Designing an antibody against a DUF2188 protein

A histidine on the target, met by two of the antibody's heavy-chain loops, marks this site on a DUF2188 domain-containing protein from Microlunatus endophyticus. All structures here are predicted, and the binding outcomes are computed from them rather than measured.

Target: MIRVSLAPNHDGWEVQVPGLPSARASTAQQAMKLALARHIERVGHTAAQEARVFVTFEIEPDQIDDVIAGVVA

Starting antibody Fv: VH: EVQLVESGGGLVQPGGSLRLSCAASGFTFRRYSIHWVRQAPGKGLEWVAATYPIVGLETYADSVKGRFTISADTSKNTAYLQMNSLRAEDTAVYYCARGSDRPRIPFVYWGQGTLVTVSS VL: DIQMTQSPSSLSASVGDRVTITCRASQSISNYLAWYQQKPGKAPKLLIYSADKLQSGVPSRFSGSRSGTDFTLTISSLQPEDFATYYCQQNYGSYTFGQGTKVEIK

Predicted starting complex, target first:
């Protein structure tokens, strides 16, 4: 499961791709791009374009207002 | 057949700029990442930057962040490395390499390299 | 930052010798380790990927193995065309090469 979650202290987004170390991105859009690029590197360019990719954004209930308000872009 | 051909290397003074090109053929260009890897004379290999055209991502080694910009022009099947604020330690042969079709394989296809010399 | 420590930096060997080159990662990288061969004036050539899988077209005298964070490239019977410099590379979320091992004629 590819997971994207808020980093501690609103310091961007944490990206977790199975079998690879976690990485940090400054925006949700960059987190999605990084997640997809790491997925491509892990499975190869052919397989990455032959199946659906599921990316889960995990946002805790107490983070929702901050995300909507743009405190973390 | 997959081919990568670098060009644009040369002699440049410290603080100068240079743009390298990686002309690609034999594959669907926008579907593959393109990487730059450099090798200083008599030294080992160092990864520099990558572009992932299909997702619109560019990544950089810390040693070149803020000075180098990687890009791709899918209409020309060409990746570029714009190098600014060049330093003596940037002197190297610059190779481009393509991301792999298969899982966990890093670089199968490489260009021949182009030499960049940063010297007064 | 993942560092790859490669040893030895150089070695001298004769045709027919068994040659072993090692590479240690500064942290766990799973099996995300590749070996390359490079000859003067040429781009690197991939030999081994995923620590122990032989790339297509590479002679079977080349093999790789892993024990934890220690990785080994073995050439079972050195041939004249194997005199070159060898690099390990981690591809575990980033790309870091070892310093290289030059294999020379004794």
């Amino acid at each position: 499961m590819i997971r994207v979650s808020l980093a501690p202290n609103h310091d961007g987004w944490e990206v977790q791709v199975p079998g690879l170390p976690s990485a940090r991105a400054s925006t949700a859009q960059q987190a999605m791009k990084l997640a997809l690029a790491r997925h491509i590197e892990r499975v190869g360019h052919t397989a990455a374009q032959e199946a659906r990719v599921f990316v889960t954004f995990e946002i805790e209930p107490d983070q929702i207002d901050d995300v909507i308000a743009g405190v973390v872009a | 057949e997959v081919q990568l051909v670098e060009s644009g290397g040369g002699l440049v003074q410290p603080g100068g700029s240079l743009r390298l090109s990686c002309a690609a053929s034999g594959f669907t260009f926008r579907r593959y990442s393109i990487h730059w890897v450099r090798q200083a004379p008599g030294k080992g290999l160092e990864w520099v930057a990558a572009t992932y055209p299909i997702v619109g991502l560019e990544t950089y080694a810390d040693s070149v962040k803020g000075r180098f910009t990687i890009s791709a022009d899918t209409s020309k099947n060409t990746a570029y490395l714009q190098m600014n604020s060049l330093r003596a330690e940037d002197t190297a042969v610059y190779y481009c390499a393509r991301g792999s079709d298969r899982p966990r394989i890093p670089f199968v296809y490489w260009g021949q390299g182009t030499l960049v010399t940063v010297s007064s | 930052d993942i560092q790859m420590t490669q040893s030895p930096s150089s070695l001298s060997a004769s045709v027919g010798d068994r040659v072993t080159i090692t590479c240690r990662a500064s942290q766990s990288i799973s099996n995300y380790l590749a070996w390359y061969q490079q000859k003067p004036g040429k781009a690197p050539k991939l030999l081994i990927y995923s620590a122990d899988k032989l790339q297509s077209g590479v002679p079977s005298r080349f093999s790789g193995s892993r024990s934890g964070t220690d990785f080994t490239l073995t050439i079972s019977s050195l041939q004249p065309e194997d005199f070159a410099t060898y690099y390990c590379q981690q591809n575990y979320g980033s790309y870091t090469f070892g310093q290289g091992t030059k294999v020379e004629i004794k």

Numbering is sequential along each chain. Antibody residues carry VH or VL, and residues without a chain label belong to the target. Each step is compared with the working design, the best so far, and its edits are dropped unless predicted binding improves.

Q: What do VH Y32R, VL Y92E and VL G93D do together?

A: Predicted binding is weaker. Originally, VH Tyr32 rests against the target's His45, VL Tyr92 covers Leu20 and Pro21, and the VL Gly93 backbone hydrogen-bonds to Arg38. Charges may be poor substitutes for the packing rings, but the variant cannot be placed reliably.

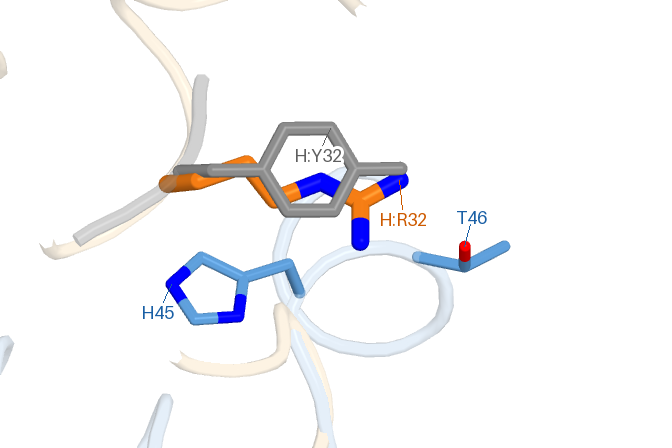
VH Y32R overlaid on the earlier pose near His45 and Thr46, with the old side chain gray, the new one orange and target residues blue. Only one of the repeated predictions is pictured each time, with dashes for its possible hydrogen bonds; the text goes by what most predictions agree on, which may be fewer bonds.

Q: What follows from VH R31Q in CDR-H1?

A: Predicted affinity falls. The arginine lies against Gln49 and hydrogen-bonds to it. The shorter, neutral glutamine may hold that helix position less well, though its own placement is uncertain.

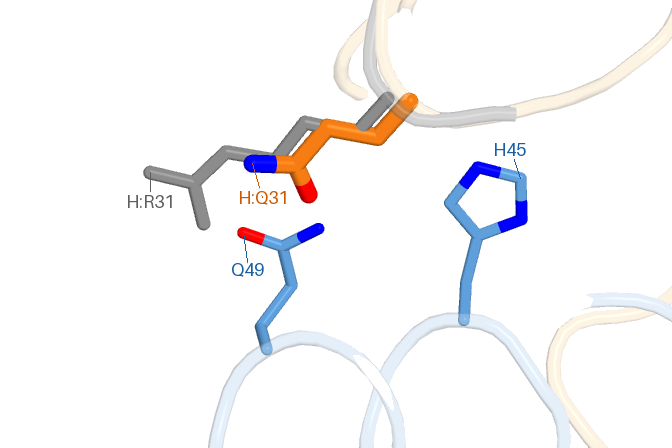
VH R31Q with target His45 and Gln49.

Q: How does VH Y52L in CDR-H2 fare?

A: The predicted effect is negative. The tyrosine sits against Ala37 and Glu41 and hydrogen-bonds to the glutamate. No dependable pose emerges for leucine, which has neither the flat ring nor the hydroxyl.

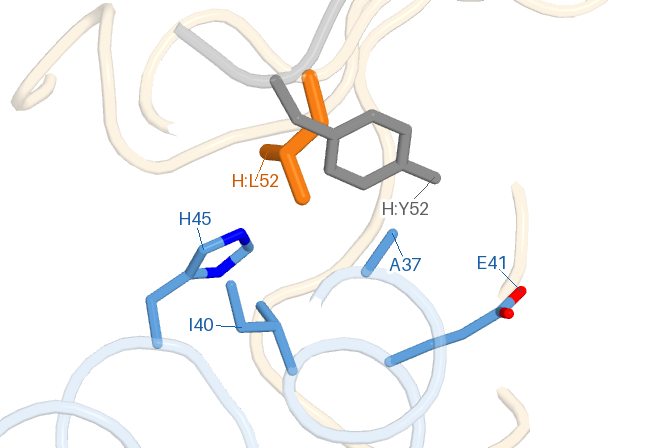
VH Y52L with target Ala37, Ile40, Glu41 and His45.

Q: What happens with VH R31Q, L57F and R102G?

A: Predicted binding is stronger, and all three edits enter the working design. VH Phe57 keeps the leucine's contacts with Lys33 and Leu34 and also reaches Ala37, plausibly covering more nonpolar helix surface. VH Gly102, like the arginine, only grazes the target, while VH Gln31 touches Gln49 without the earlier hydrogen bonds. Elsewhere, VH Val55 gains contact with Lys33 and VH Arg104 with Arg42, and VL Gly93 loses its bond to Arg38. Since VH R31Q alone is unfavorable, the gain probably involves one or both of the other edits.

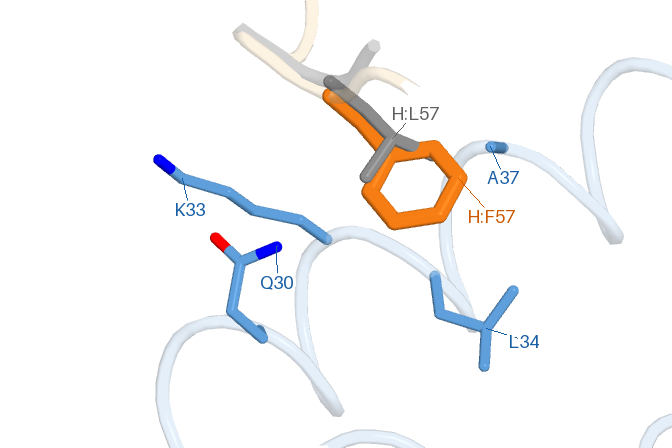
VH L57F with target Gln30, Lys33, Leu34 and Ala37.

Q: What comes of VH Y52F, D101N and P103I?

A: There is a large predicted loss. Beforehand, VH Tyr52 bonds to Glu41, while in CDR-H3, VH Asp101 bonds to His45 and Thr46 and VH Pro103 leans on Val43. A hydroxyl, a charge and a backbone constraint vanish together, and without a trustworthy pose none can be singled out.

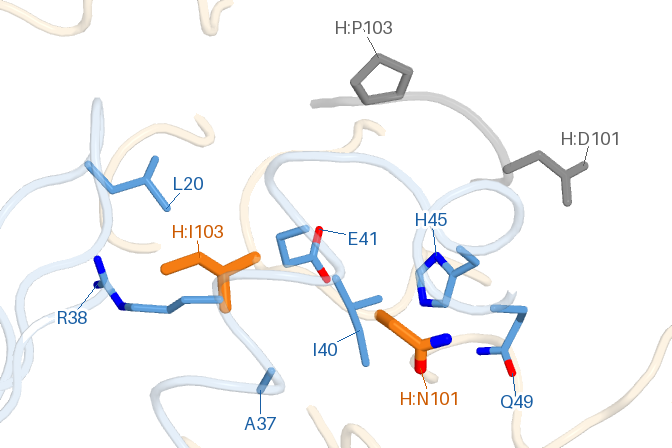
VH D101N and P103I overlaid on the earlier pose, with target residues including Glu41, His45 and Gln49.

Q: What does VH G56D in CDR-H2 do?

A: Predicted affinity rises, and the edit is kept. Glycine offers Lys33 only a backbone hydrogen bond. Aspartate retains it, lies against the lysine and forms a salt bridge with it. That charge pairing likely outweighs the lost contact between VH Val55 and Lys33.

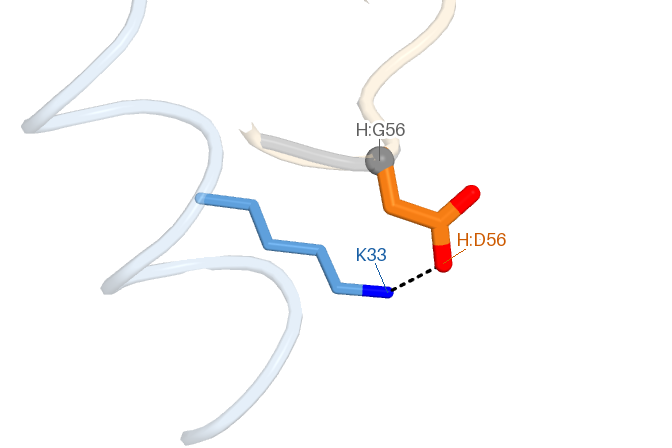
VH G56D with target Lys33.

Q: How do VH R104K and VL K53T fare?

A: Predicted binding is reduced. Arginine and lysine at VH 104 both just brush Glu41 and Arg42, and neither residue at VL 53, in CDR-L2, has a lasting target contact. The contacts do not explain the result.

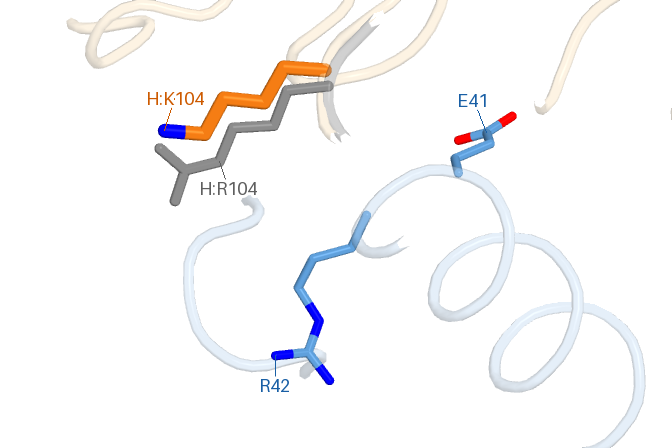
VH R104K with target Glu41 and Arg42.

Q: What is the effect of VH Q31L with Y52T?

A: Predicted affinity falls sharply. In the working design, VH Gln31 hydrogen-bonds to Gln49 and VH Tyr52 to Glu41. Leucine's side chain cannot form such a bond, and threonine is probably too short to replace the tyrosine, though the new arrangement is unresolved.

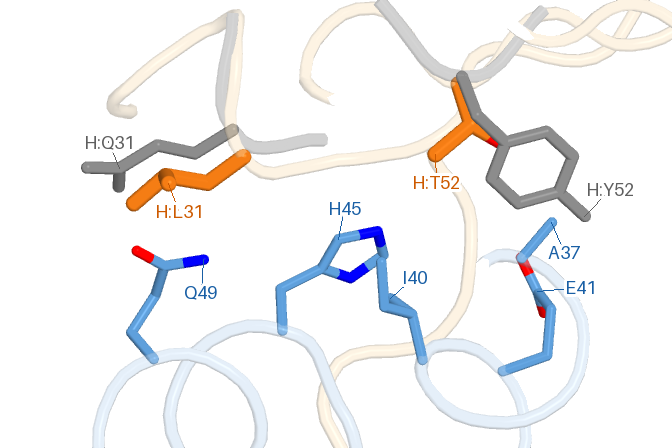
VH Q31L and Y52T with target Ala37, Ile40, Glu41, His45 and Gln49.

Q: What happens with VH F57D?

A: Predicted binding is much weaker. The phenylalanine covers Lys33, Leu34 and Ala37. The variant has no reliable pose, but a small, charged side chain presumably suits this largely nonpolar patch poorly, even with a lysine nearby.

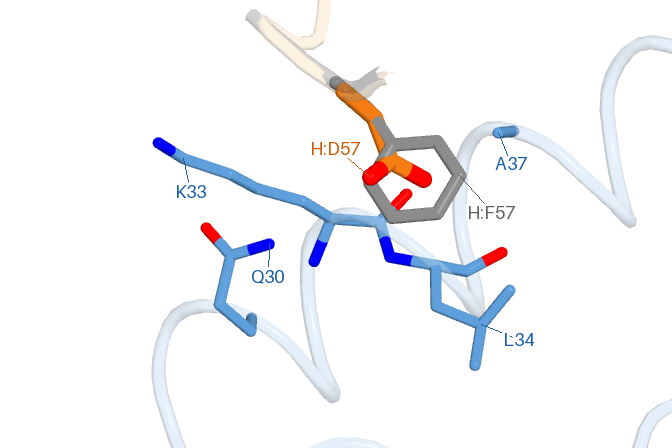
VH F57D overlaid on the earlier pose, with target Gln30, Lys33, Leu34 and Ala37.

Q: What follows from VH Y52I?

A: The predicted effect is strongly negative. Isoleucine cannot reproduce the tyrosine's bond to Glu41, and its branched shape may fit poorly against Ala37. Its own contacts remain uncertain.

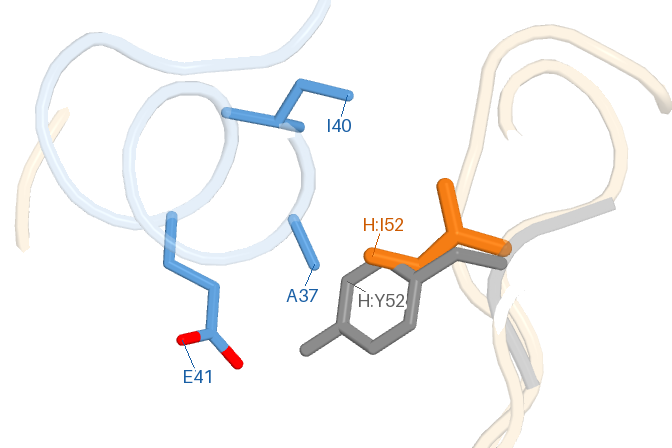
VH Y52I with target Ala37, Ile40 and Glu41.

Q: What do VH Y52F and G102S do together?

A: Predicted binding is greatly reduced. Phenylalanine still meets Ala37 and Glu41 but lacks the hydrogen bond, and serine only skims Gly44. CDR-H3 also loses a backbone bond from VH Ser100 to His45 and the bonds from VH Asp101 to Thr46. The missing hydroxyl, a less flexible loop or both could be responsible.

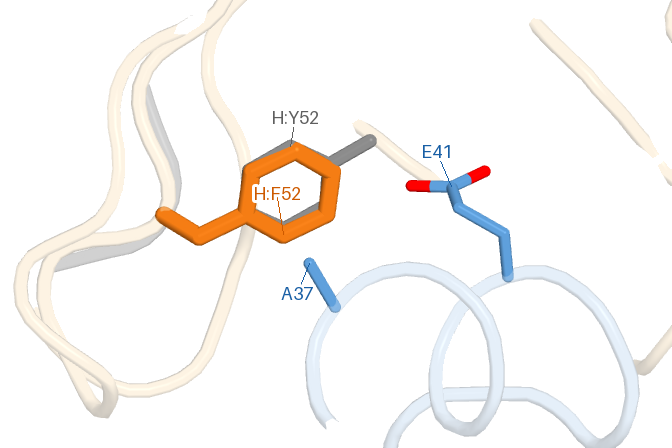
VH Y52F with target Ala37 and Glu41.

Q: What comes of VH Q31T, Y32H and F57M?

A: A large predicted loss follows. The outgoing residues contact Gln49, His45 and the patch around Leu34, respectively. A shorter polar group, a smaller ring and a flexible chain may fit these surfaces less closely, but the model is too uncertain to show it.

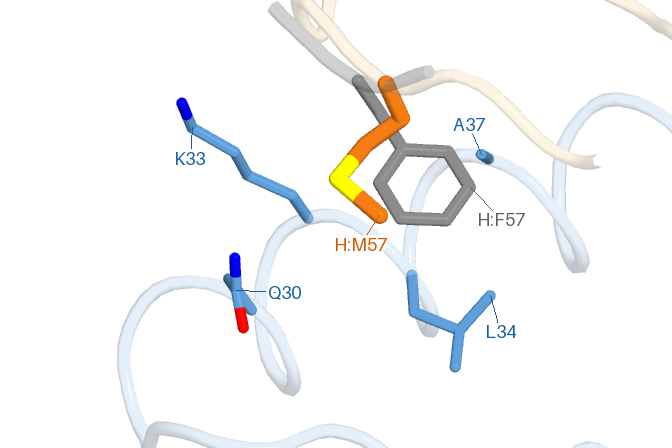
VH F57M with target Gln30, Lys33, Leu34 and Ala37.

Q: How do VH Y32Q and V55D fare?

A: Predicted affinity drops steeply. VH Tyr32 normally lies against His45, and VH Val55 against Leu36 and Ala37. No clear pose emerges, and either removing the ring or putting a charge beside nonpolar residues could be costly.

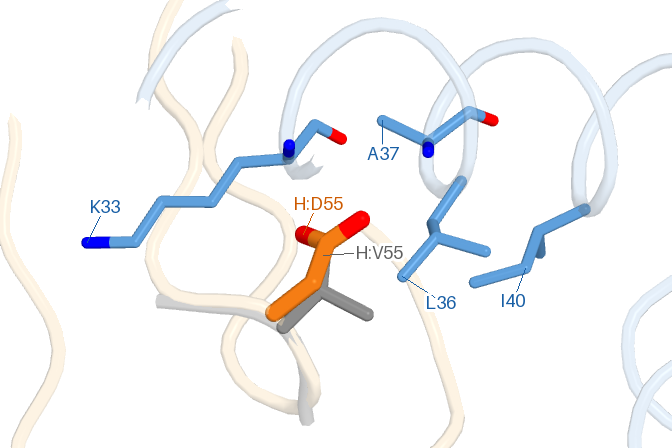
VH V55D overlaid on the earlier pose, with target Lys33, Leu36, Ala37 and Ile40.

Q: What about VH Y32T with V55E?

A: Predicted binding is far weaker. Again the ring beside His45 is removed, an acid replaces the valine beside Leu36, and the placement is unsettled. Because both positions change in both steps, their effects cannot be separated.

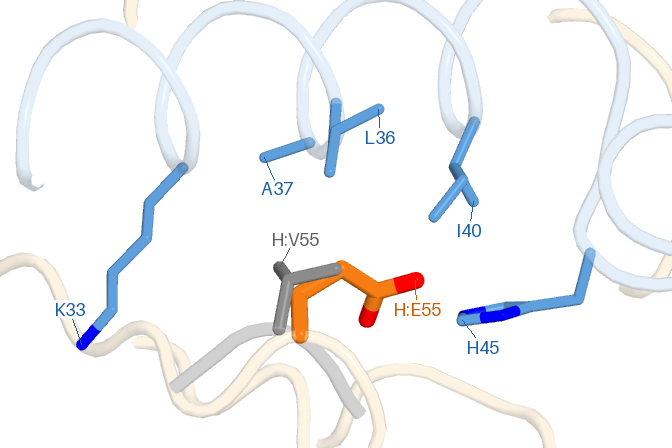
VH V55E with target Lys33, Leu36, Ala37, Ile40 and His45.

Q: What is the effect of VH R104K with V108D, both in CDR-H3?

A: Predicted binding is improved, and both edits are carried forward. Where the arginine hardly reaches the target, VH Lys104 settles against Leu20 and Arg42 and makes a backbone-to-backbone hydrogen bond with Glu41. His45 gains contacts from VH Gln31 and VH Asp101 but loses backbone bonds from VH Ser33 and VH Ser100. VH 108 has no stable target contact before or after. Since the same lysine edit gives a predicted loss alongside VL K53T, the aspartate may help indirectly by reshaping the loop, though neither edit is tested alone.

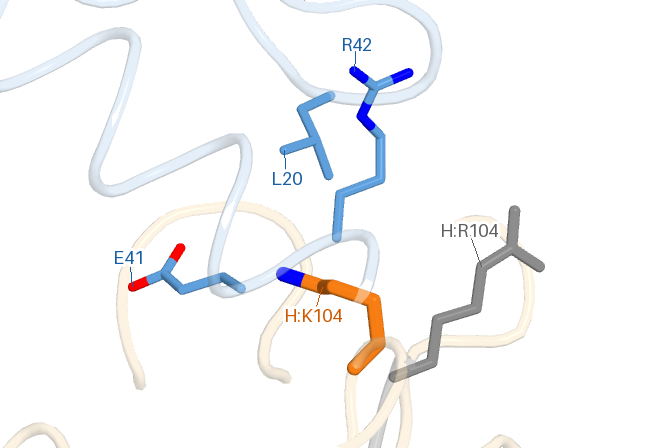
VH R104K with target Leu20, Glu41 and Arg42.

Q: What happens with VH V55M, VH D101Q and VL Y92M?

A: The predicted effect is strongly negative. VH Asp101 bonds to His45 and Thr46, VH Val55 meets Leu36 and Ala37, and VL Tyr92 covers Leu20 and Pro21. Longer VH side chains may disturb these fits, and the VL ring is gone, but the new contacts cannot be established.

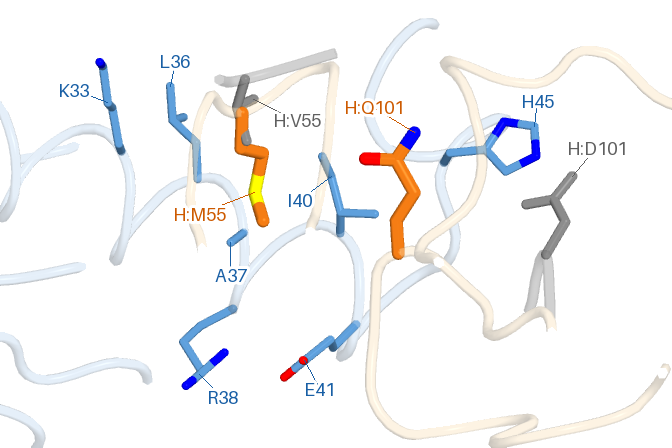
VH V55M and D101Q overlaid on the earlier pose, with target residues including Leu36, Ala37 and His45.

Q: What do VH Q31Y, Y32Q and P103M do together?

A: Predicted affinity falls a long way. VH Gln31 and VH Tyr32 both touch His45, and VH Pro103 touches Val43. Swapping the first two may misplace the ring, and losing proline may loosen CDR-H3, though no firm pose confirms either idea.

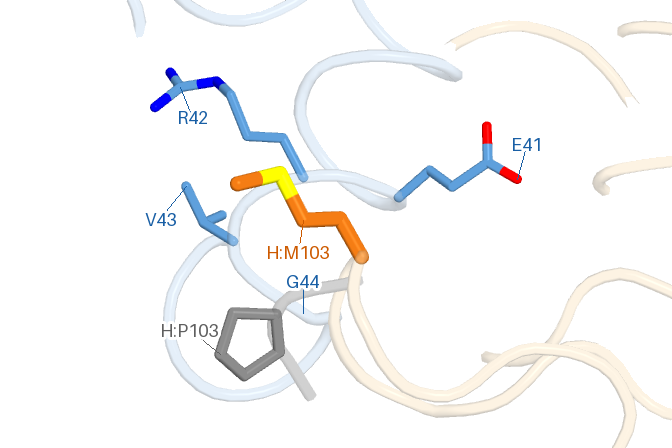
VH P103M with target Glu41, Arg42, Val43 and Gly44.

Q: What follows from VH Q31E, VH G102I and VL G93L?

A: Predicted binding is much reduced. VH Gln31 rests on His45, VH Gly102 skims Glu41, Val43 and Gly44, and VL Gly93 grazes Pro21. The variant's position is unclear. Bulky replacements for the glycines may crowd the interface, and the added charge could also contribute.

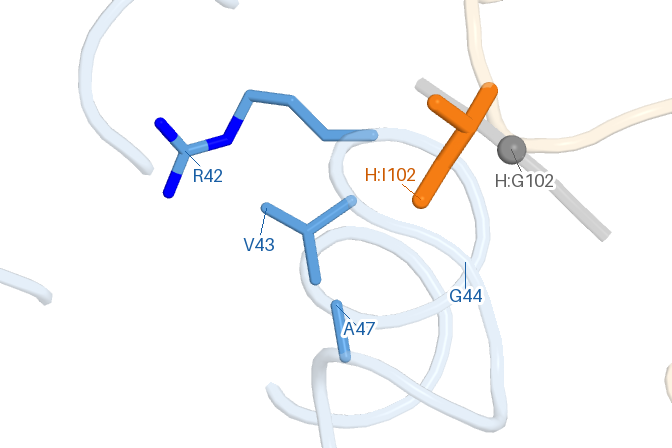
VH G102I with target Arg42, Val43, Gly44 and Ala47.

The best design overall carries VH R31Q, G56D, L57F, R102G, R104K and V108D, with VL unchanged. Its predicted binding is far stronger than the starting design's, and its interface is modelled with moderate confidence.

Final design: VH: EVQLVESGGGLVQPGGSLRLSCAASGFTFRQYSIHWVRQAPGKGLEWVAATYPIVDFETYADSVKGRFTISADTSKNTAYLQMNSLRAEDTAVYYCARGSDGPKIPFDYWGQGTLVTVSS VL: DIQMTQSPSSLSASVGDRVTITCRASQSISNYLAWYQQKPGKAPKLLIYSADKLQSGVPSRFSGSRSGTDFTLTISSLQPEDFATYYCQQNYGSYTFGQGTKVEIK

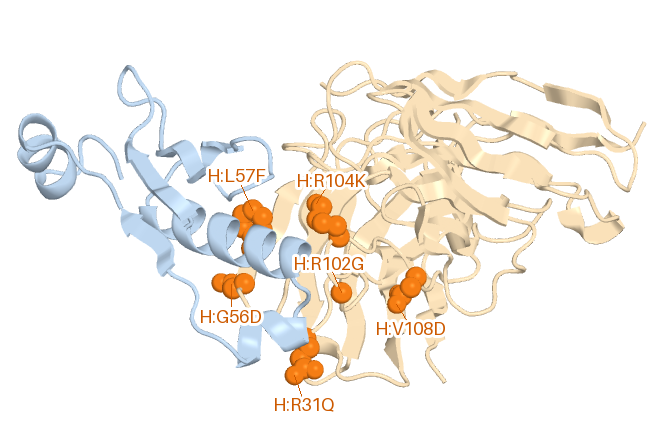
The final complex, with the target pale blue, the binder pale orange and side chains that differ from the start as orange spheres.

Along the target helix from Lys33 to Glu41, the predictions favor tyrosine at VH 52, whose ring and hydroxyl engage Ala37 and Glu41, and aspartate at VH 56 to pair with Lys33. Flanking that acid, they favor nonpolar valine at VH 55 and phenylalanine at VH 57. Charge placement matters, since aspartate gives a predicted gain at VH 56 and a large predicted loss next door at VH 57.

Around His45 and Thr46, the favored design uses VH Gln31 and VH Tyr32 for packing and VH Asp101 for hydrogen bonds. It keeps VH 102 small, with VH Pro103 on Val43 and VH Lys104, accompanied by VH Asp108, against Leu20 and Arg42. VL Tyr32 and VL Tyr92 cover the Leu20 loop, and VL Tyr95 bonds to Glu41. These preferences are less certain, resting mostly on combined edits or on contacts alone.

The predictions argue against replacing VH Tyr52 or putting an acid on the helix's nonpolar patch and, more tentatively, against replacing VH Tyr32, VH Asp101 or VH Pro103 or adding bulk at VH Gly102 and VL Gly93.